The target is a WYL domain-containing protein from Oscillospiraceae.

Target sequence: MKKYLLKVRYALSGLRVYEVETDNIYRIIGKIICTSMEHIVRIDFSQFTLERLQYWIDEGFKINKYKEPVLSEDESEDVE

Starting binder sequence: SEEMVRDLIEGLAAGFRKELRAGKYSAEEIARRVDRKLRDFRDQLVEEGRLDAAAAILTPEFKRRLREAFDRVAREQ

Co-folded model of the target and the binder:
């Protein structure tokens, strides 16, 4: 598992910054591309560092956590 | 690279899993929607100078592999 800062620029909502922990960043990119309801203009990622995180916080962005669903546990185990 | 292509296809198929299993859209309709979104991503890769990665996206081989992945997900339970 590696940690990334993923930046998704949406056509209407603007730039969103995500903290992502995954073994496969391109799988996450594929899922975002296909599940987004809004047109995506650009997707960038970099390895997570505290310096990079602080840069975006200083720029006024909230850092969103992106959790990849666990296919067997999250989807098969409903609340209740 | 091949790893990027494989992983991107996996993510795309996973992202459409519910639609594919429900039969809400044909695989062809989903492929057309993905084609438009992937063109923007390919254009970004070209702009960044990542020409090898860009050349691997939306090729006939890529589209065939994507369609196979969609069909596989649609047949799974």
């Amino acid at each position: 598992m590696k940690k990334y800062l993923l930046k998704v620029r949406y056509a209407l909502s603007g730039l969103r910054v995500y903290e992502v922990e995954t073994d496969n960043i391109y799988r996450i990119i594929g899922k975002i591309i296909c599940t987004s309801m809004e047109h995506i203009v650009r997707i960038d990622f970099s390895q997570f560092t505290l310096e990079r995180l602080q840069y975006w916080i200083d720029e006024g962005f909230k850092i969103n956590k992106y959790k990849e669903p666990v296919l067997s546990e999250d989807e098969s185990e409903d609340v209740e | 690279s091949e790893e990027m292509v494989r992983d991107l296809i996996e993510g795309l198929a996973a992202g459409f899993r519910k639609e594919l299993r429900a039969g809400k859209y044909s695989a062809e309709e989903i492929a057309r929607r993905v084609d438009r979104k992937l063109r923007d991503f390919r254009d970004q890769l070209v702009e960044e100078g990542r020409l090898d990665a860009a050349a691997a996206i939306l090729t006939p081989e890529f589209k065939r592999r994507l369609r196979e992945a969609f069909d596989r997900v649609a047949r799974e339970q």

Every structure and effect described here is computational, so each outcome is a prediction and none comes from an assay.

## Step 1: G15A

Carrying G15A, the binder was predicted to bind as readily as before. G15, in its first helix, only grazed target K31, C34 and T35, whereas alanine packed against K31. Other contacts came and went, including a lost salt bridge between binder E10 and target R27. A methyl group seemed to fit without net benefit, and the starting design remained the running best.

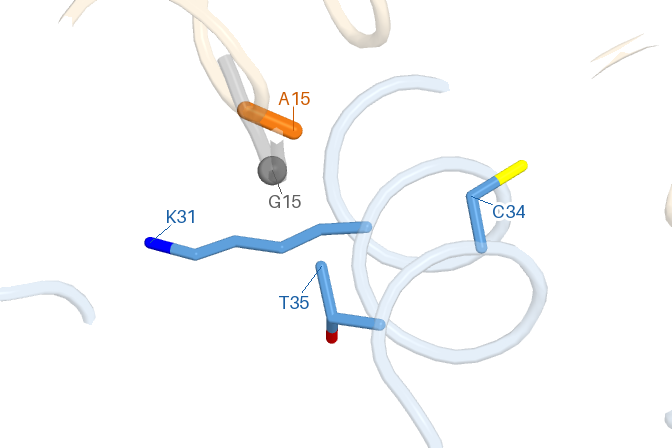
G15A beside target K31, C34 and T35, with the old side chain gray, the new one orange and the target's residues blue. Only one of the repeated predictions is pictured each time, with dashes for its possible hydrogen bonds; some don't hold up in repeat predictions, and the text doesn't count them.

## Step 2: L8N

With L8N, predicted affinity fell below that of the running best. Leucine in the first helix had rested on target I29, and the asparagine variant could not be placed reliably. A polar amide was probably a poor partner for that hydrocarbon side chain, and L8 stayed.

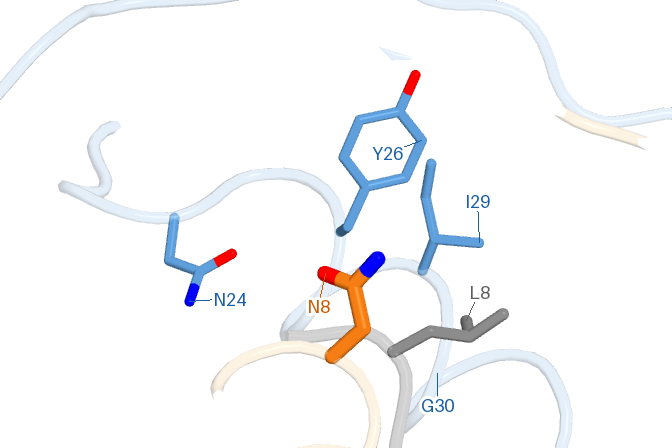
L8N, laid onto the earlier design's pose, near target N24, Y26, I29 and G30.

## Step 3: R50M

The R50M variant roughly kept its predicted affinity. Arginine, in a binder loop, had hydrogen-bonded to target Y26, while methionine found no lasting contact. The salt bridge from binder E10 to target R27 also disappeared. Neither interaction appeared essential, but with nothing gained the substitution was set aside.

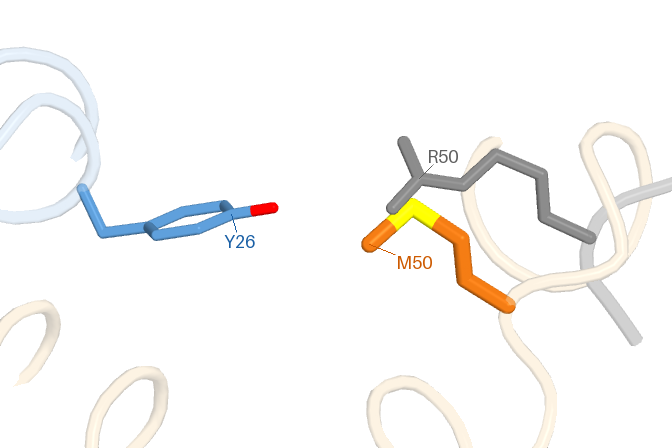
R50M and target Y26.

## Step 4: L12K

The L12K variant was expected to bind far worse. L12, in the first helix, had lain against target G30 and I33, and with lysine no dependable binding arrangement emerged. Burying a charge on this nonpolar patch would cost hydration without supplying a partner, which may explain the large loss. Leucine was retained.

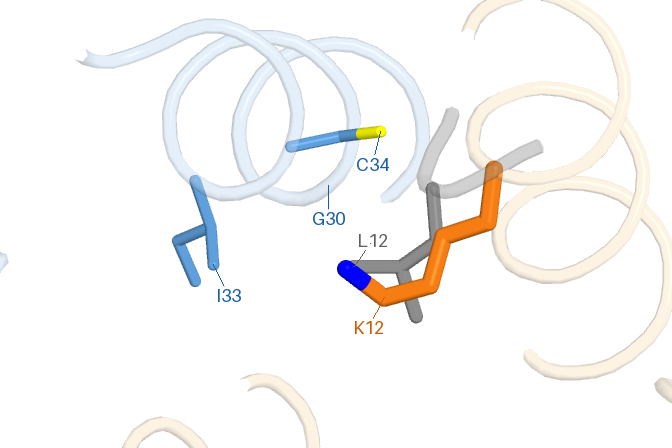
L12K with target G30, I33 and C34.

## Step 5: D7W

D7W raised the predicted affinity. Aspartate in the first helix had hydrogen-bonded to target N24 and packed on N24 and Y26. Tryptophan gave up the hydrogen bond but kept the packing and extended it to target R27, while binder F41 gained contact with target Y26. The broad indole ring, well suited to lying against aromatic and arginine side chains, plausibly repaid the lost bond. This variant became the running best.

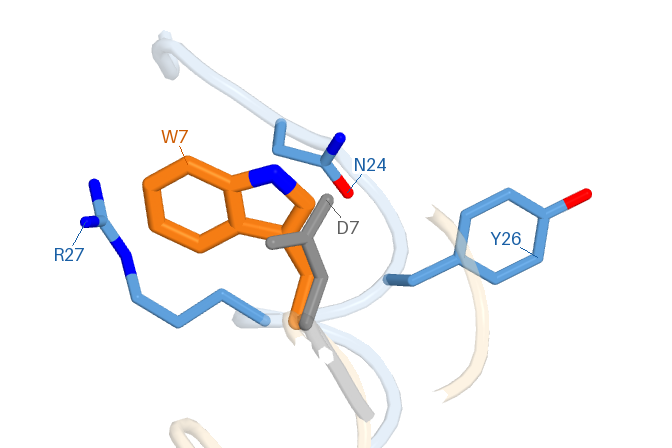
D7W with target N24, Y26 and R27.

## Step 6: L8V

The modelled grip of the L8V variant loosened greatly. Leucine's contact with target I29 gave way to a complex whose geometry was uncertain. Valine is nonpolar but shorter and branched next to the backbone, so the result suggested that reach and shape mattered as well as hydrophobicity. It was not kept.

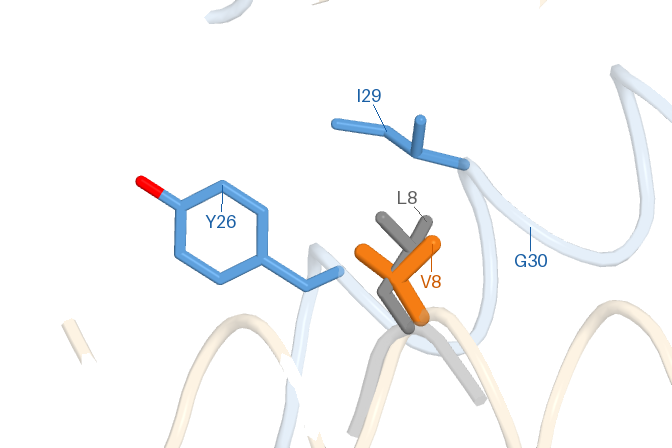
L8V near target Y26, I29 and G30.

## Step 7: L8I

With L8I, the binder was predicted to bind less readily. Isoleucine packed on target Y26 instead of I29, and binder F41 lost its own contact with Y26. The two isomers differ only in where they branch, which was apparently enough to misdirect the side chain. Leucine stayed.

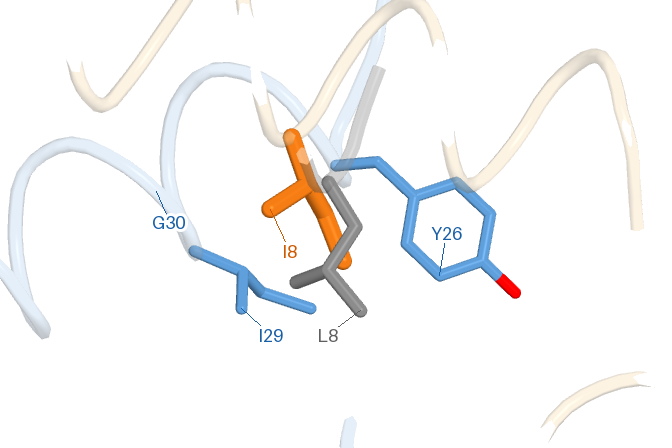
L8I with target Y26, I29 and G30.

## Step 8: L8F

Computed affinity decreased with L8F. Phenylalanine preserved the contact with target I29 and added G30 and I33, but binder W7 and F41 both came away from target Y26. The larger ring may have won its extra contacts by displacing its neighbours, and the running best was unchanged.

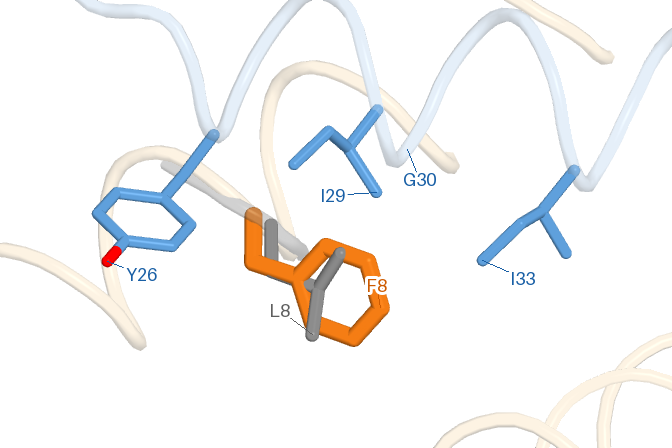
L8F among target Y26, I29, G30 and I33.

## Step 9: G11E

The G11E variant lost much of its predicted affinity. G11, in the first helix, had just brushed target R27, G30 and K31, and glutamate left the binder without a credible placement. Although the nearby positive charges might have welcomed an acid, the two helices probably approached too closely to admit one. Glycine was retained.

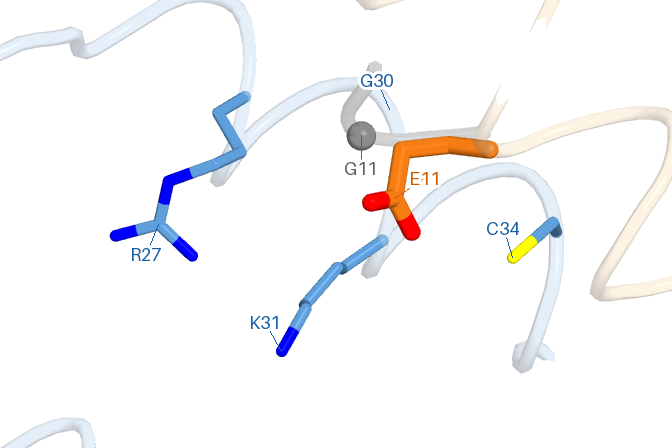
G11E facing target R27, G30, K31 and C34.

## Step 10: M4L

The M4L variant was expected to bind more weakly. Near the start of the first helix, methionine and leucine both packed on target Y26, so the contacts did not explain the difference. The running best kept M4.

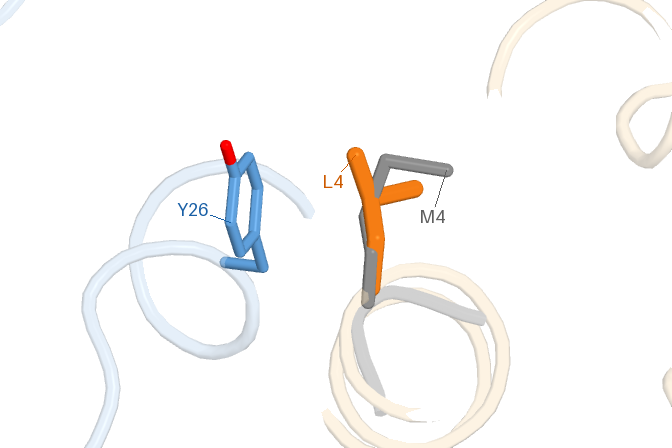
M4L beside target Y26.

## Step 11: W7Q

Predicted affinity went down with W7Q. Glutamine restored the hydrogen bond to target N24 that aspartate had made and still packed on N24 and Y26, but it lacked tryptophan's contact with R27. Engaging target R27 therefore seemed more valuable than bonding to N24, and W7 stayed.

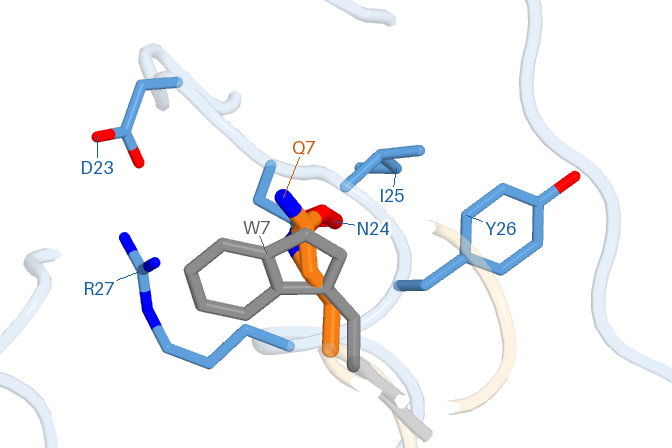
W7Q with target D23, N24, I25, Y26 and R27.

## Step 12: M4V

The modelled hold of the M4V variant slackened. Valine, like leucine, still touched target Y26. Methionine's longer, flexible, sulfur-bearing chain may have fitted the ring better than either branched residue, although the contacts could not confirm this. M4 was again retained.

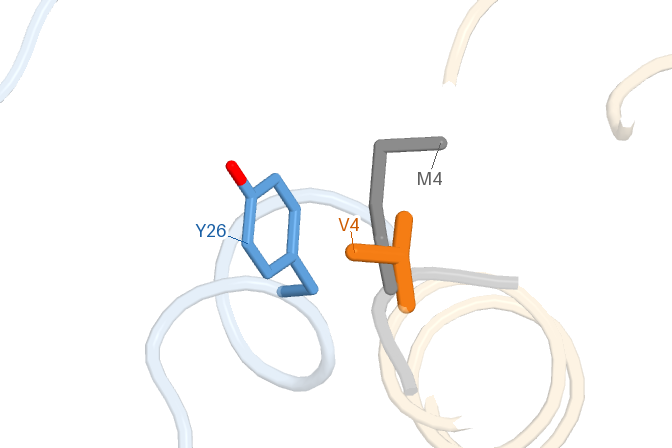
M4V beside target Y26.

## Step 13: E48H

Bearing E48H, the binder was predicted to bind far less readily. E48, in the second helix, had formed a salt bridge with target R42 while sitting near the like charge of target D44. With histidine, the model settled on no trustworthy complex. Pairing with R42 probably mattered much more than any repulsion from D44, and a mostly neutral imidazole could not replace it. Glutamate stayed.

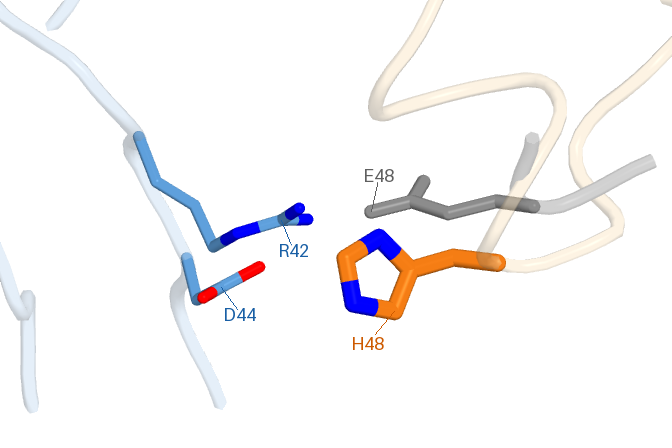
E48H near target R42 and D44.

## Step 14: W7E

With W7E, predicted affinity about matched the running best. Glutamate packed on target N24, Y26 and R27, as tryptophan had, and added a salt bridge to R27. The two residues that engaged R27 had thus fared better than aspartate and glutamine, which did not, suggesting that either a ring or a sufficiently long acid could serve. The tie left W7 in place.

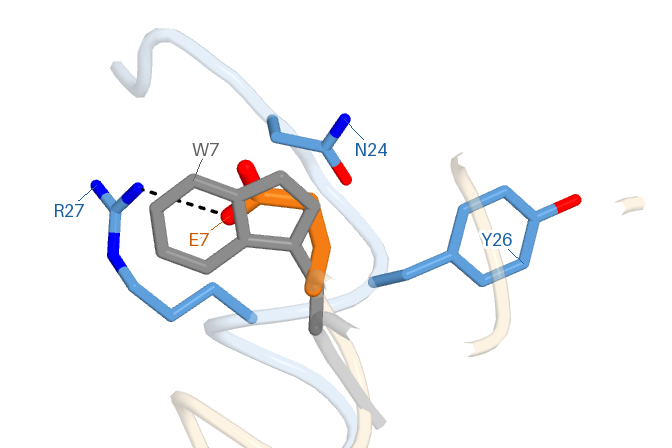
W7E with target N24, Y26 and R27.

## Step 15: E10R

The E10R variant gained predicted affinity. Glutamate in the first helix had packed on target R27, whereas arginine made no persistent contact. The gains lay elsewhere: binder W7 reached target D23, binder R17 packed on target D74, and binder R21 formed a salt bridge with D74. The benefit was presumably indirect, perhaps because a more positive binder suited the target's acidic tail. The variant became the running best.

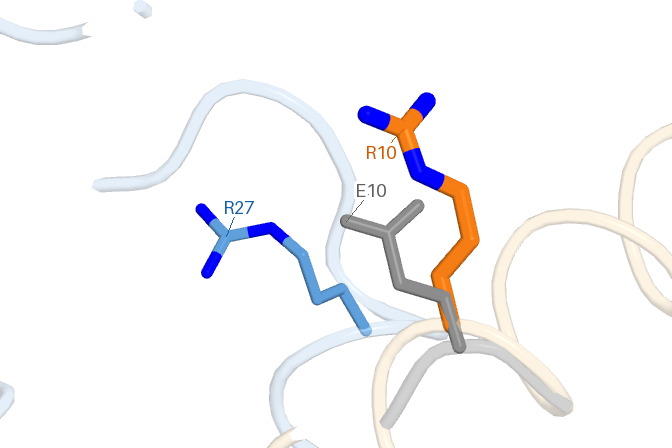
E10R and target R27.

## Step 16: K37E

The K37E variant was expected to bind less well. Binder K37, in the second helix, had packed on target I33 and hydrogen-bonded to the backbone of I33 and S36. Glutamate still touched I33, but also packed on target H39 and bonded instead to H39 and the I40 backbone. Binder R17 and R21 lost hold of target D74. Lysine, which can donate hydrogen bonds to carbonyls at the end of a helix, seemed the better fit and was kept.

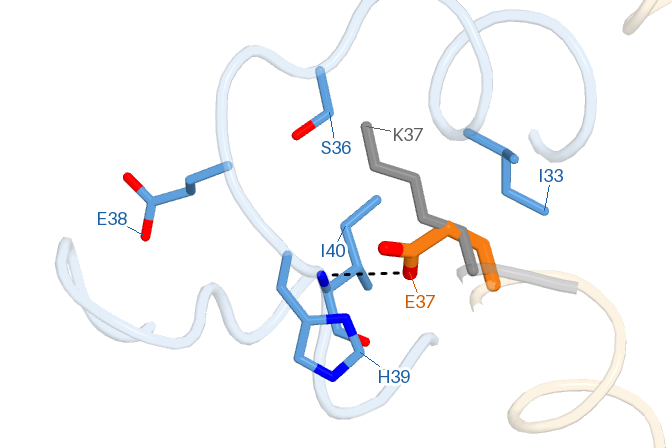
K37E among target I33, S36, E38, H39 and I40.

## Step 17: E19L

Predicted affinity rose sharply with E19L. Glutamate, late in the first helix, had made no stable contact, but leucine packed on target C34, T35 and M37. Binder Y25 and R33 also closed on target M37, and binder G11 formed a backbone-to-backbone hydrogen bond with target K31.

Some contacts were given up: binder F16 left target C34, binder R21 lost its salt bridge to target D74, and binder K37 lost its bond to the target I33 backbone. Replacing an idle charge with a nonpolar group apparently built a hydrophobic cluster that outweighed these losses. This variant became the running best.

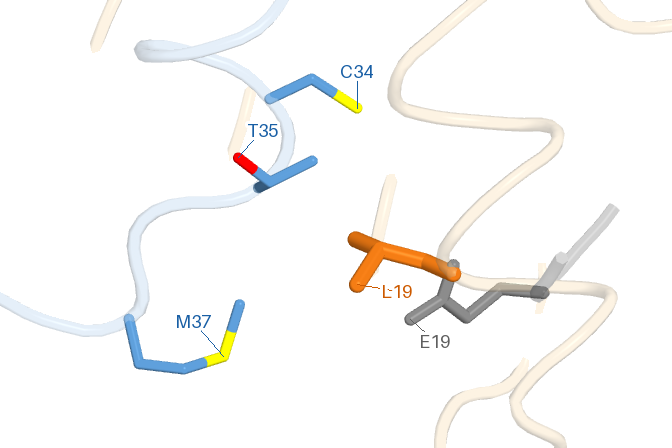
E19L with target C34, T35 and M37, the old binder laid onto the new pose.

## Step 18: L12W

The computed grip of the L12W variant weakened. Leucine by then touched target G30, I33 and C34, and tryptophan kept only I33 and C34. Binder V34 lost target C34 and binder L38 lost target I33, although binder K37 regained its bond to the I33 backbone and binder Q44 packed on target I43. The indole was probably too bulky for this tightly packed spot, and L12 stayed.

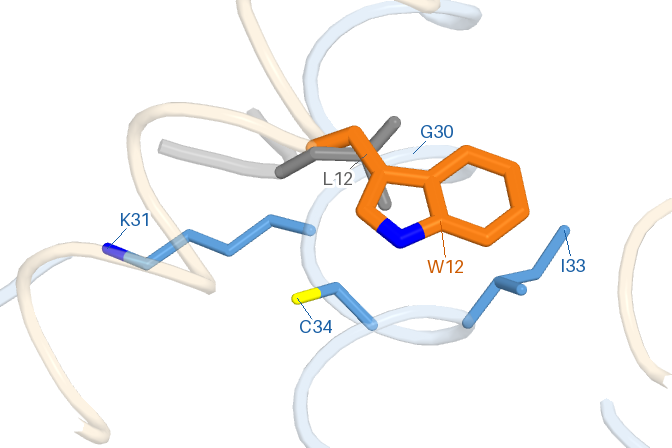
L12W with target G30, K31, I33 and C34.

## Step 19: F41V

With F41V, the binder was predicted to bind less readily. Phenylalanine in the second helix had spanned target I29 and I33, while valine scarcely reached I33. Binder R33 and D40 picked up contacts with target S36 and H39, respectively, but binder E47 lost its salt bridge to target R42 and binder R50 its bond to target Y26. The smaller side chain likely left the nonpolar patch underfilled, and it was not adopted.

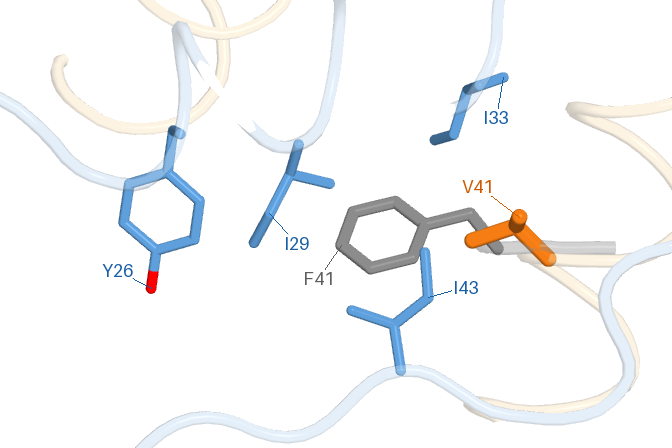
F41V near target Y26, I29, I33 and I43.

## The resulting design

The best design overall carried D7W+E10R+E19L. It was predicted to bind far better than the starting design, with a confidently modelled interface.

Final binder sequence: SEEMVRWLIRGLAAGFRKLLRAGKYSAEEIARRVDRKLRDFRDQLVEEGRLDAAAAILTPEFKRRLREAFDRVAREQ

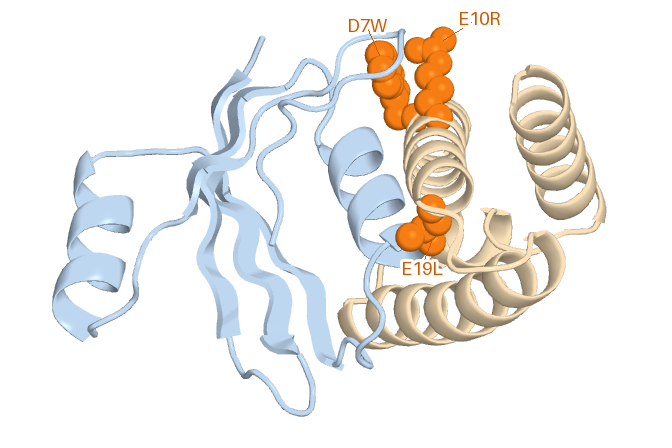
The whole final complex, with the target pale blue, the binder pale orange and the side chains that differ from the start as orange spheres.

## What the target wants from a binder

The predictions favored closely fitted nonpolar side chains along the target helix bearing I29, G30, I33 and C34. On the binder, that meant leucine at positions 8 and 12, phenylalanine at 41, and glycine at 11, where the backbones met. The largest gain came from leucine at binder position 19, which extended this surface to target T35 and M37.

Around target Y26 and R27, they favored methionine at binder position 4 and a residue able to engage R27 at position 7, either tryptophan or glutamate. In the second helix, they preferred lysine at 37 for the target backbone and glutamate at 48 for target R42. Arginine at binder position 10 helped without a direct contact, while positions 15 and 50 tolerated the substitutions tried.

The changes to avoid, by these predictions, were charges at binder positions 11 and 12, loss of the acid at 48, charge reversal at 37, and polar, smaller, bulkier or differently branched residues where a nonpolar side chain already fitted.